The exposed edge of a β-strand poses a double chemical problem: its backbone needs hydrogen-bond partners at the right spacing, while its side chains need suitable neighbors. At this site on a DUF4286 family protein from Sphingobacterium, those side chains were a mix of oily and acidic groups, with a helix alongside. The binder was a nanobody, numbered here sequentially along its chain rather than by an antibody convention. Every structure and binding outcome below is a computed prediction, with no experimental measurement behind it.

Target: MYLYNISILVESPVHDTFLHWLQSEWLPSIRHDVKFLKMLDTPHEGHTYCVQLVVNSENDIRIFRDDHLVALQQYIGTHYGEKVFLFDSTMEYLSGQ

Starting nanobody: QVQLQESGGGLVQAGGSLRVSCAASGRALSSLIVAWFRQAPGKEREFLAAMNSKGITAYGDSVRGRFTISRDYAKNSVDLQLDGLRPEDTAVYYCAATRGVLMSPDEDDFDYWGQGTQVTVSS

In silico complex, binder last:
Amino acid sequence: MYLYNISILVESPVHDTFLHWLQSEWLPSIRHDVKFLKMLDTPHEGHTYCVQLVVNSENDIRIFRDDHLVALQQYIGTHYGEKVFLFDSTMEYLSGQ
Amino acid sequence: QVQLQESGGGLVQAGGSLRVSCAASGRALSSLIVAWFRQAPGKEREFLAAMNSKGITAYGDSVRGRFTISRDYAKNSVDLQLDGLRPEDTAVYYCAATRGVLMSPDEDDFDYWGQGTQVTVSS
Repeated sequence: MYLYNISILVESPVHDTFLHWLQSEWLPSIRHDVKFLKMLDTPHEGHTYCVQLVVNSENDIRIFRDDHLVALQQYIGTHYGEKVFLFDSTMEYLSGQ
Repeated sequence: QVQLQESGGGLVQAGGSLRVSCAASGRALSSLIVAWFRQAPGKEREFLAAMNSKGITAYGDSVRGRFTISRDYAKNSVDLQLDGLRPEDTAVYYCAATRGVLMSPDEDDFDYWGQGTQVTVSS
């Protein structure tokens, strides 16, 4: 069982416009249960949000990337350039919960 | 259209340090996401560190606190300082780069690759 995390780093000048789109268009389009979180203590200027999902296999991560993450990357690249960045990570649940 | 070249590898004793450098032709590294990977014989390629065009960094868990990624603007290079080296750090070290907005530890998300530089740590 895996946790897939996408961190979204947003510069302050574009924050309100980007967040509005994210919450009104991209997040509602996701066909998976996801958690949307704001990171409170960040080492970077601007705002950091996380989109997280729990999946049973790494193949489910690949499907999520193809179905949803590519669209997010394309939208950011077109409208925001270097003002919004993404990074992702995959974590495996360890025995003992 | 980006060619990457690593340098600075070699032989070092355990506990020692090396600095590996990644230089580019064709396009300035400052406009790219740049990452360092390594591959030991018989192992999968391992993510070490990355830096985006704004200088935001990410590190692999196995090297956090020992390796430092930095940018040298005068040389147009992205360097990885390797401190506290151990025999298990012996590997070919690769520079990789890509355009876009996703800083991923996945090697498949990087479009440009160098030839690698050998780092050998003796006990």

In the starting model, the binder's CDR3 ran along the target strand, with V101 and M103 hydrogen-bonded backbone to backbone with target L86. Its CDR2 lay against target L9, E11, H44, E82 and F85. This design was the first running best.

With I56→V/L102→F, binding was expected to decrease relative to the running best. Binder I56 had rested against target L9 and H44, and L102 among target Q73, L86, F87 and D88. The variant could not be placed reliably. Valine may have been too short or phenylalanine too bulky, but the two effects could not be separated.

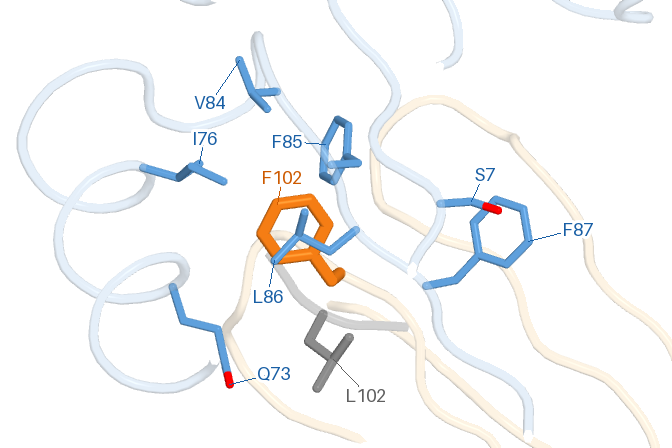
L102→F overlaid on the earlier pose near target Q73, L86 and F87, with the old side chain gray, the new one orange and target residues blue. Throughout, dashed lines are the polar contacts of just the one model drawn; some don't hold up in repeat predictions, and the text doesn't count them.

Once P105→D was made, the binder was predicted to grip about as tightly as the running best, which stayed in place. Proline had only grazed target D88. Aspartate put a second negative charge near it, while binder M103 gained a backbone hydrogen bond to D88. Repulsion and better strand pairing may have cancelled out.

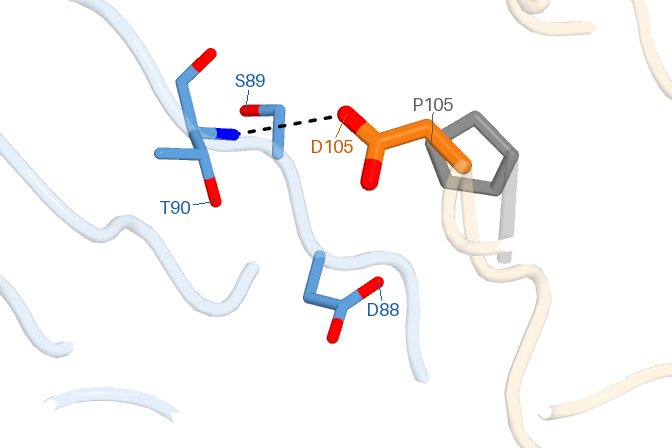
P105→D beside target D88, S89 and T90.

The K54→R variant underperformed the running best in predicted binding. The binder's lysine had formed a salt bridge with target E11 and lain against F85. Arginine kept the charge, yet no dependable binding position emerged, suggesting that the length and shape of the side chain mattered too.

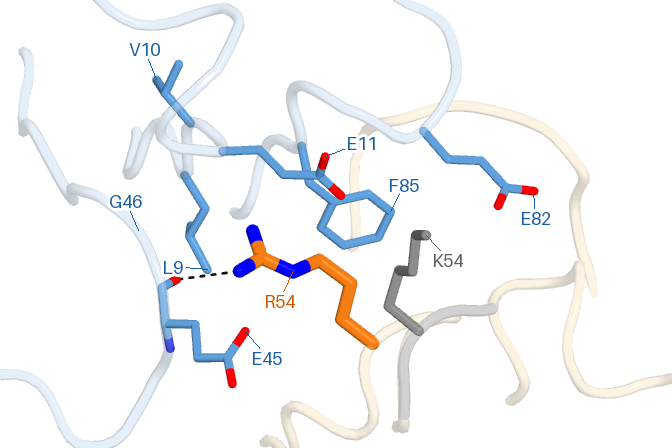
K54→R near target E11, E82 and F85.

D106→N/D109→S was likely an improvement, and it became the running best. Binder D106 had lacked a stable contact, and asparagine only brushed target R65. Serine at 109 actually gave up a salt bridge to R65, so the contacts did not explain the gain. Shedding two negative charges may have helped against a site carrying several acidic residues.

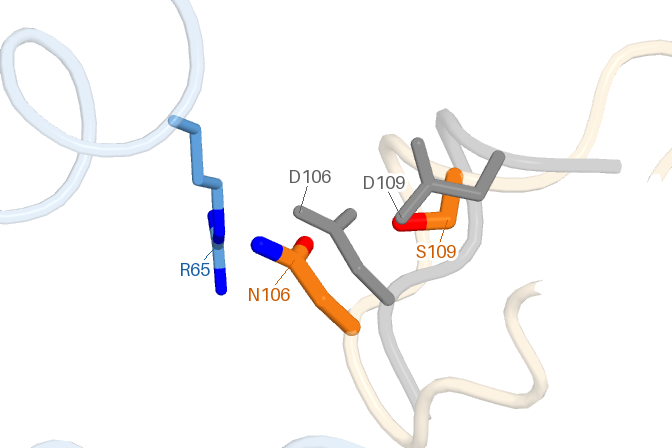
D109→S and D106→N with target R65.

The sequence containing V101→F/L102→P/S104→Q was predicted to bind far more loosely. Binder V101 had nestled against target Q73, I76 and L86, L102 had packed next to it, and S104 had hydrogen-bonded to target D88. No trustworthy complex remained. Proline lacks a backbone NH and fits poorly within a strand, making it a plausible culprit, though either larger side chain could also have interfered.

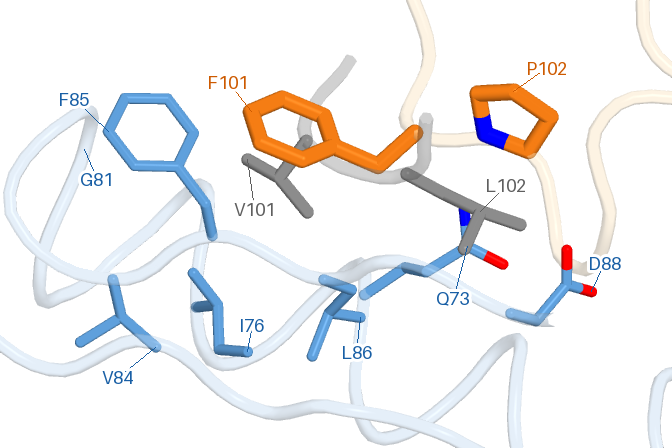
V101→F and L102→P overlaid on the earlier pose, with target Q73, I76, L86 and D88.

For I56→N/V101→I/L102→I, binding was expected to fall far below the running best. Binder I56, by now only lightly touching target L9 and F85, became polar, while the two residues packed against target Q73 and L86 changed shape. The binding position became uncertain. Isoleucine branches closer to the backbone than leucine, which may have spoiled the fit at 102, but no edit could be blamed individually.

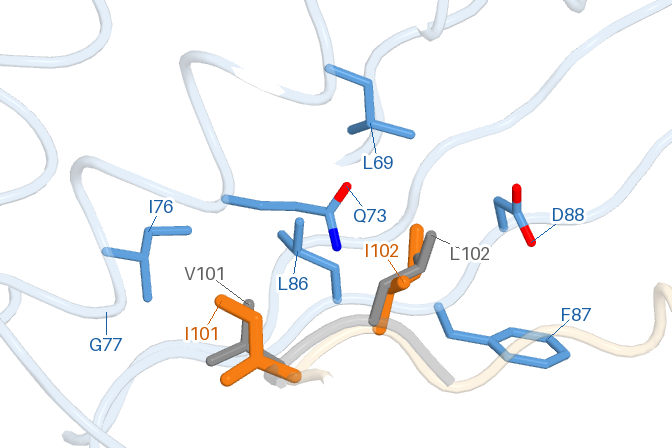
L102→I and V101→I among target Q73, I76, L86 and F87.

With E107→P, the modelled binder gripped more tightly, and this variant became the running best. Neither residue made a lasting contact with the target. Proline may have stiffened CDR3 in a useful shape, or the benefit may have come from removing another negative charge.

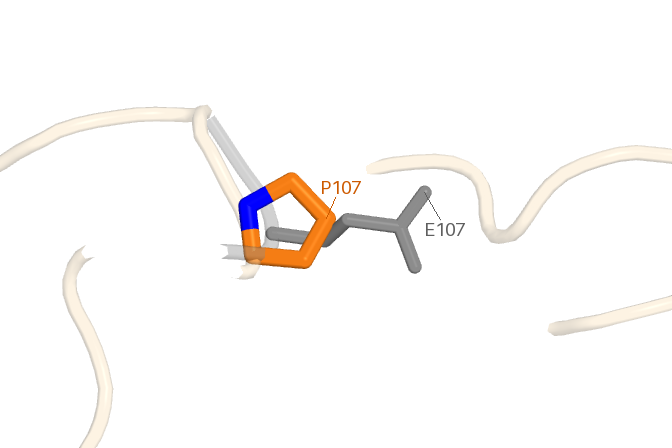
E107→P, with no target residue close enough to be drawn.

Predicted binding of the S53→R/P105→L/N106→S variant fell far short of the running best. Binder S53 had hydrogen-bonded to target E82, whereas P105 and N106 had only skimmed target D88 and R65. Arginine might seem a natural partner for glutamate, but the model found no convincing arrangement. A long side chain may not have fitted where serine sat, although the other edits clouded that reading.

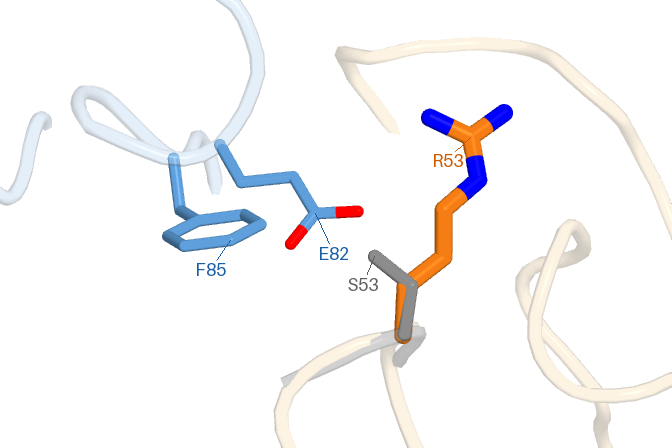
S53→R overlaid on the earlier pose beside target E82 and F85.

L102→Y was likely a large setback. With this edit alone, the well-defined complex was lost. The binder's leucine had fitted among target Q73, L86, F87 and D88, and a rigid ring tipped with a hydroxyl probably could not use the same space. Together with the earlier edits here, this pointed to a need for leucine's particular shape.

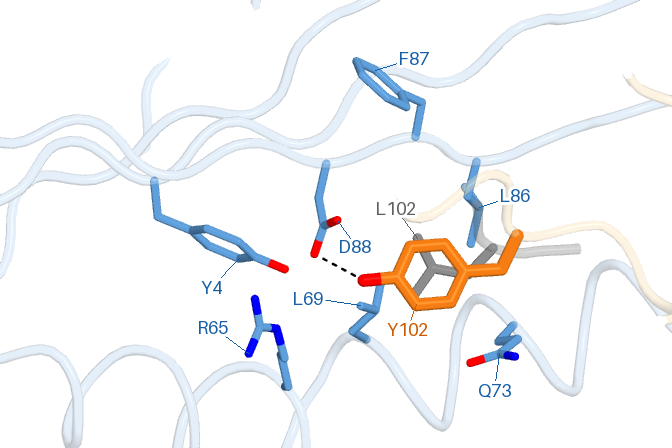
L102→Y surrounded by target L69, Q73, L86, F87 and D88.

The sequence containing K54→N/S104→N/P105→T bound far more loosely in the prediction, with no reliable placement. Short, neutral asparagine could not reproduce binder K54's salt bridge to target E11, and would offer less surface to E82 and F85. The variant also replaced the serine bonded to target D88 and the proline beside it, so the damage may have been shared.

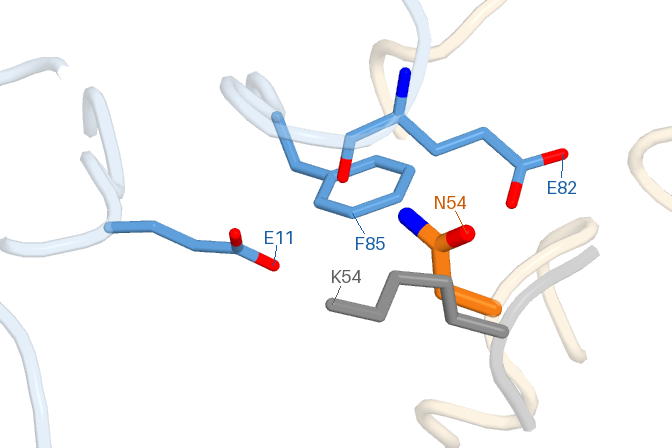
K54→N overlaid on the earlier pose with target E11, E82 and F85.

Under N52→L/S53→Y/L102→V, binding was expected to drop sharply from the running best. Binder N52 had leaned on target F85, and S53 had bonded to E82. Both grew bulkier, while the residue at 102 shrank. The complex could not be modelled with confidence, perhaps because CDR2 was crowded, or because valine fell short of leucine's partners along the target strand.

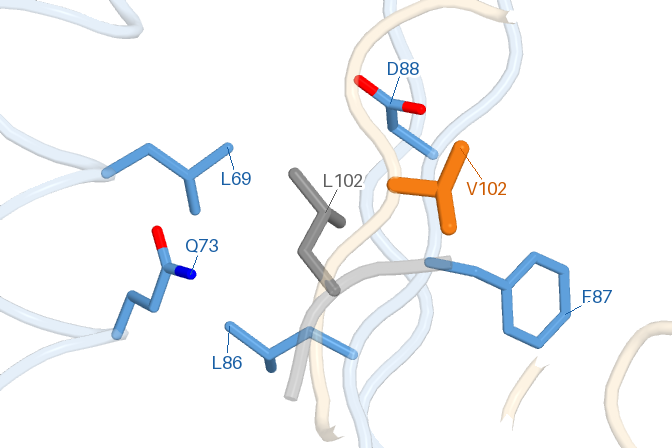
L102→V near target Q73, L86, F87 and D88.

Once S53→N/P105→L was made, the binder was predicted to hold the target far more loosely, again without a dependable position. Asparagine can donate a hydrogen bond, but perhaps not to target E82 from where serine had. Leucine put an oily group where proline had bordered target D88. Since P105→L had also appeared alongside S53→R, it could have driven both losses.

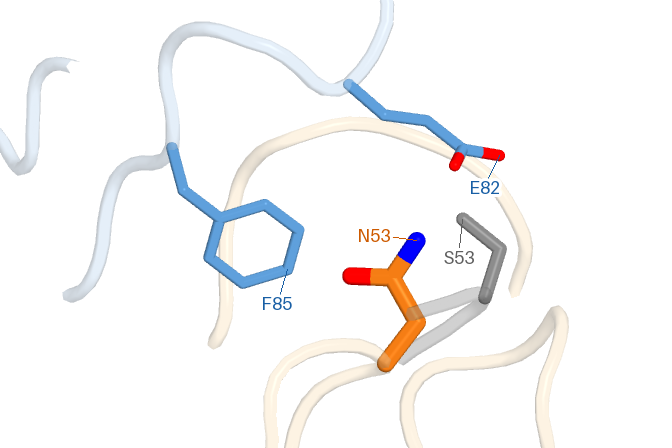
S53→N beside target E82 and F85.

The S53→T/V101→I/P105→D variant outperformed the running best in computed binding and took its place. Binder T53 kept a hydroxyl and the bond to target E82. I101 retained valine's contacts and extended its packing to target E82 and F85, while D105 made a backbone hydrogen bond with target D88 and settled against S89. Elsewhere, binder I56 packed against target L9 and S109 bonded to R65, though K54 lost its packing on E82.

Fuller packing and longer strand pairing plausibly explained the gain. Yet P105→D alone had made little difference in an earlier background, and V101→I had been part of a much poorer variant, so the credit belonged to the combination.

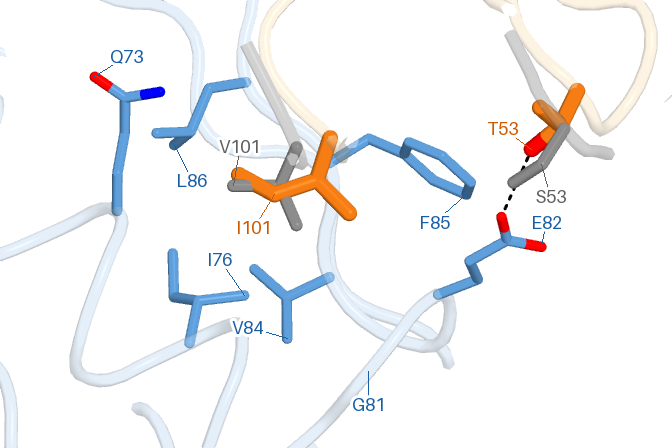
V101→I and S53→T with target Q73, I76, E82, F85 and L86.

A28→T/T98→V/F110→Y was likely an improvement and was carried forward as the running best. None of these binder positions, one in CDR1 and two in CDR3, touched the target consistently before or after. The contacts offered no explanation, though better support for the loops was possible.

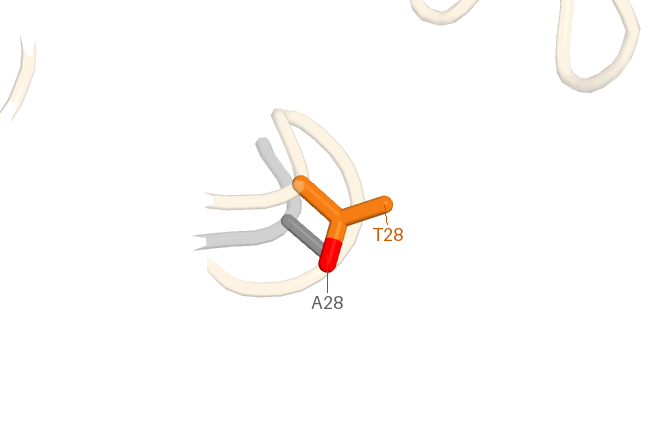
A28→T, with no target residue near enough to be shown.

The sequence containing N52→F/I101→V was predicted to bind more loosely, although its position remained well defined. Binder F52 packed on target F85 as asparagine had. V101 kept target I76 and L86 but lost Q73, E82 and F85. Binder K54 regained packing on target E82 but lost a hydrogen bond to its backbone, and D105 lost one to the backbone of target T90. Valine probably filled the space less well, though the new ring may also have shifted the binder.

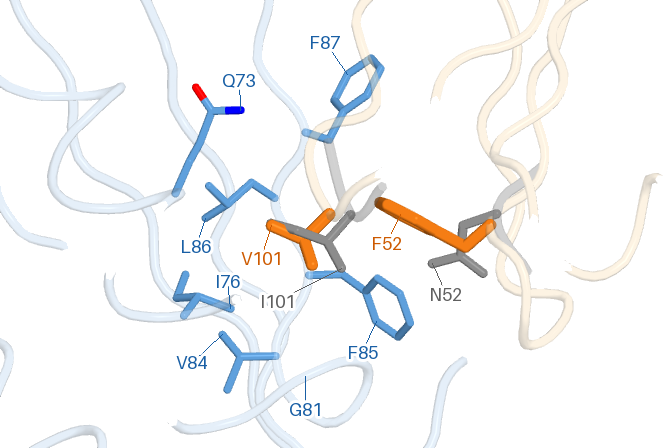
I101→V and N52→F near target Q73, I76, F85 and L86.

With N52→R/S104→I/D105→S, binding was expected to decrease greatly relative to the running best, and no credible complex was found. Isoleucine could not replace binder S104's side-chain hydrogen bond to target D88. Serine at 105 may have weakened the hold on target D88 through T90, and arginine at 52 brought bulk and charge next to target F85. Any of these could have contributed.

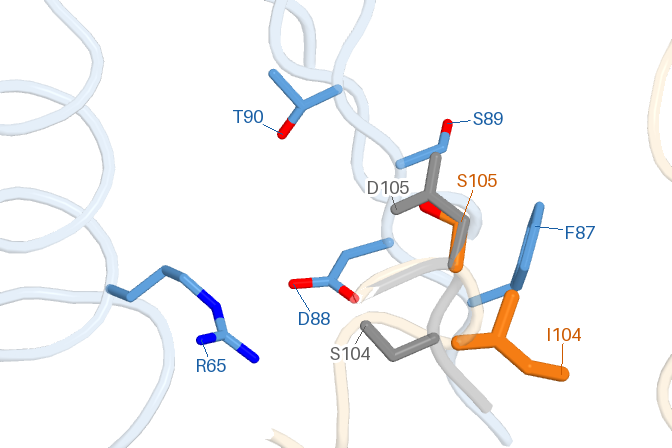
D105→S and S104→I overlaid on the earlier pose along target F87, D88, S89 and T90.

The best design overall carried A28→T/S53→T/T98→V/V101→I/P105→D/D106→N/E107→P/D109→S/F110→Y. It was predicted to bind far better than the start, through a confidently modelled interface.

Final nanobody: QVQLQESGGGLVQAGGSLRVSCAASGRTLSSLIVAWFRQAPGKEREFLAAMNTKGITAYGDSVRGRFTISRDYAKNSVDLQLDGLRPEDTAVYYCAAVRGILMSDNPDSYDYWGQGTQVTVSS

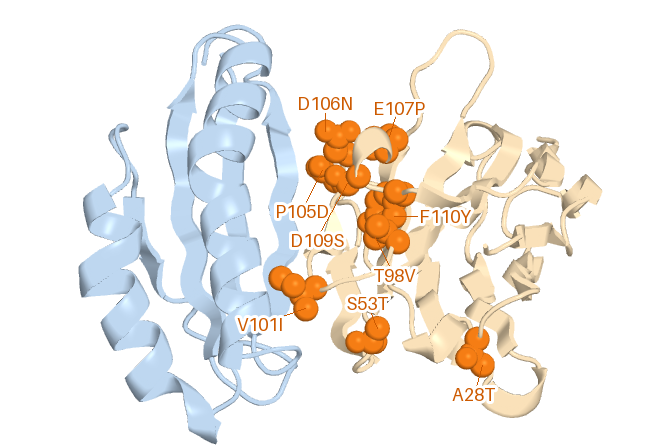
The whole final complex, with the target pale blue, the binder pale orange and side chains that differ from the start as orange spheres.

For this target, the predictions favored a CDR3 that paired its backbone with the exposed strand, through binder 101, 103 and 105 against target L86 and D88. They favored a branched aliphatic residue at binder 101, isoleucine in the best design, facing target Q73 and I76. Leucine was preferred at 102, and serine at 104 supplied a hydroxyl for target D88. Binder M103 and the framework residues F47 and A58 covered target F87.

In CDR2, the models preferred lysine at 54 for target E11, a small hydroxyl side chain at 53 for target E82, asparagine at 52 against target F85, and isoleucine at 56 against target L9 and H44. They also favored removing the acidic residues at binder 106, 107 and 109, with serine at 109 able to bond to target R65. The clearest things to avoid were tyrosine at 102 and arginine at 54, each predicted to hurt on its own. Every variant that replaced L102, K54 or S104, or put a bulky residue at 52 or 53, was predicted to bind worse, though most carried other edits too.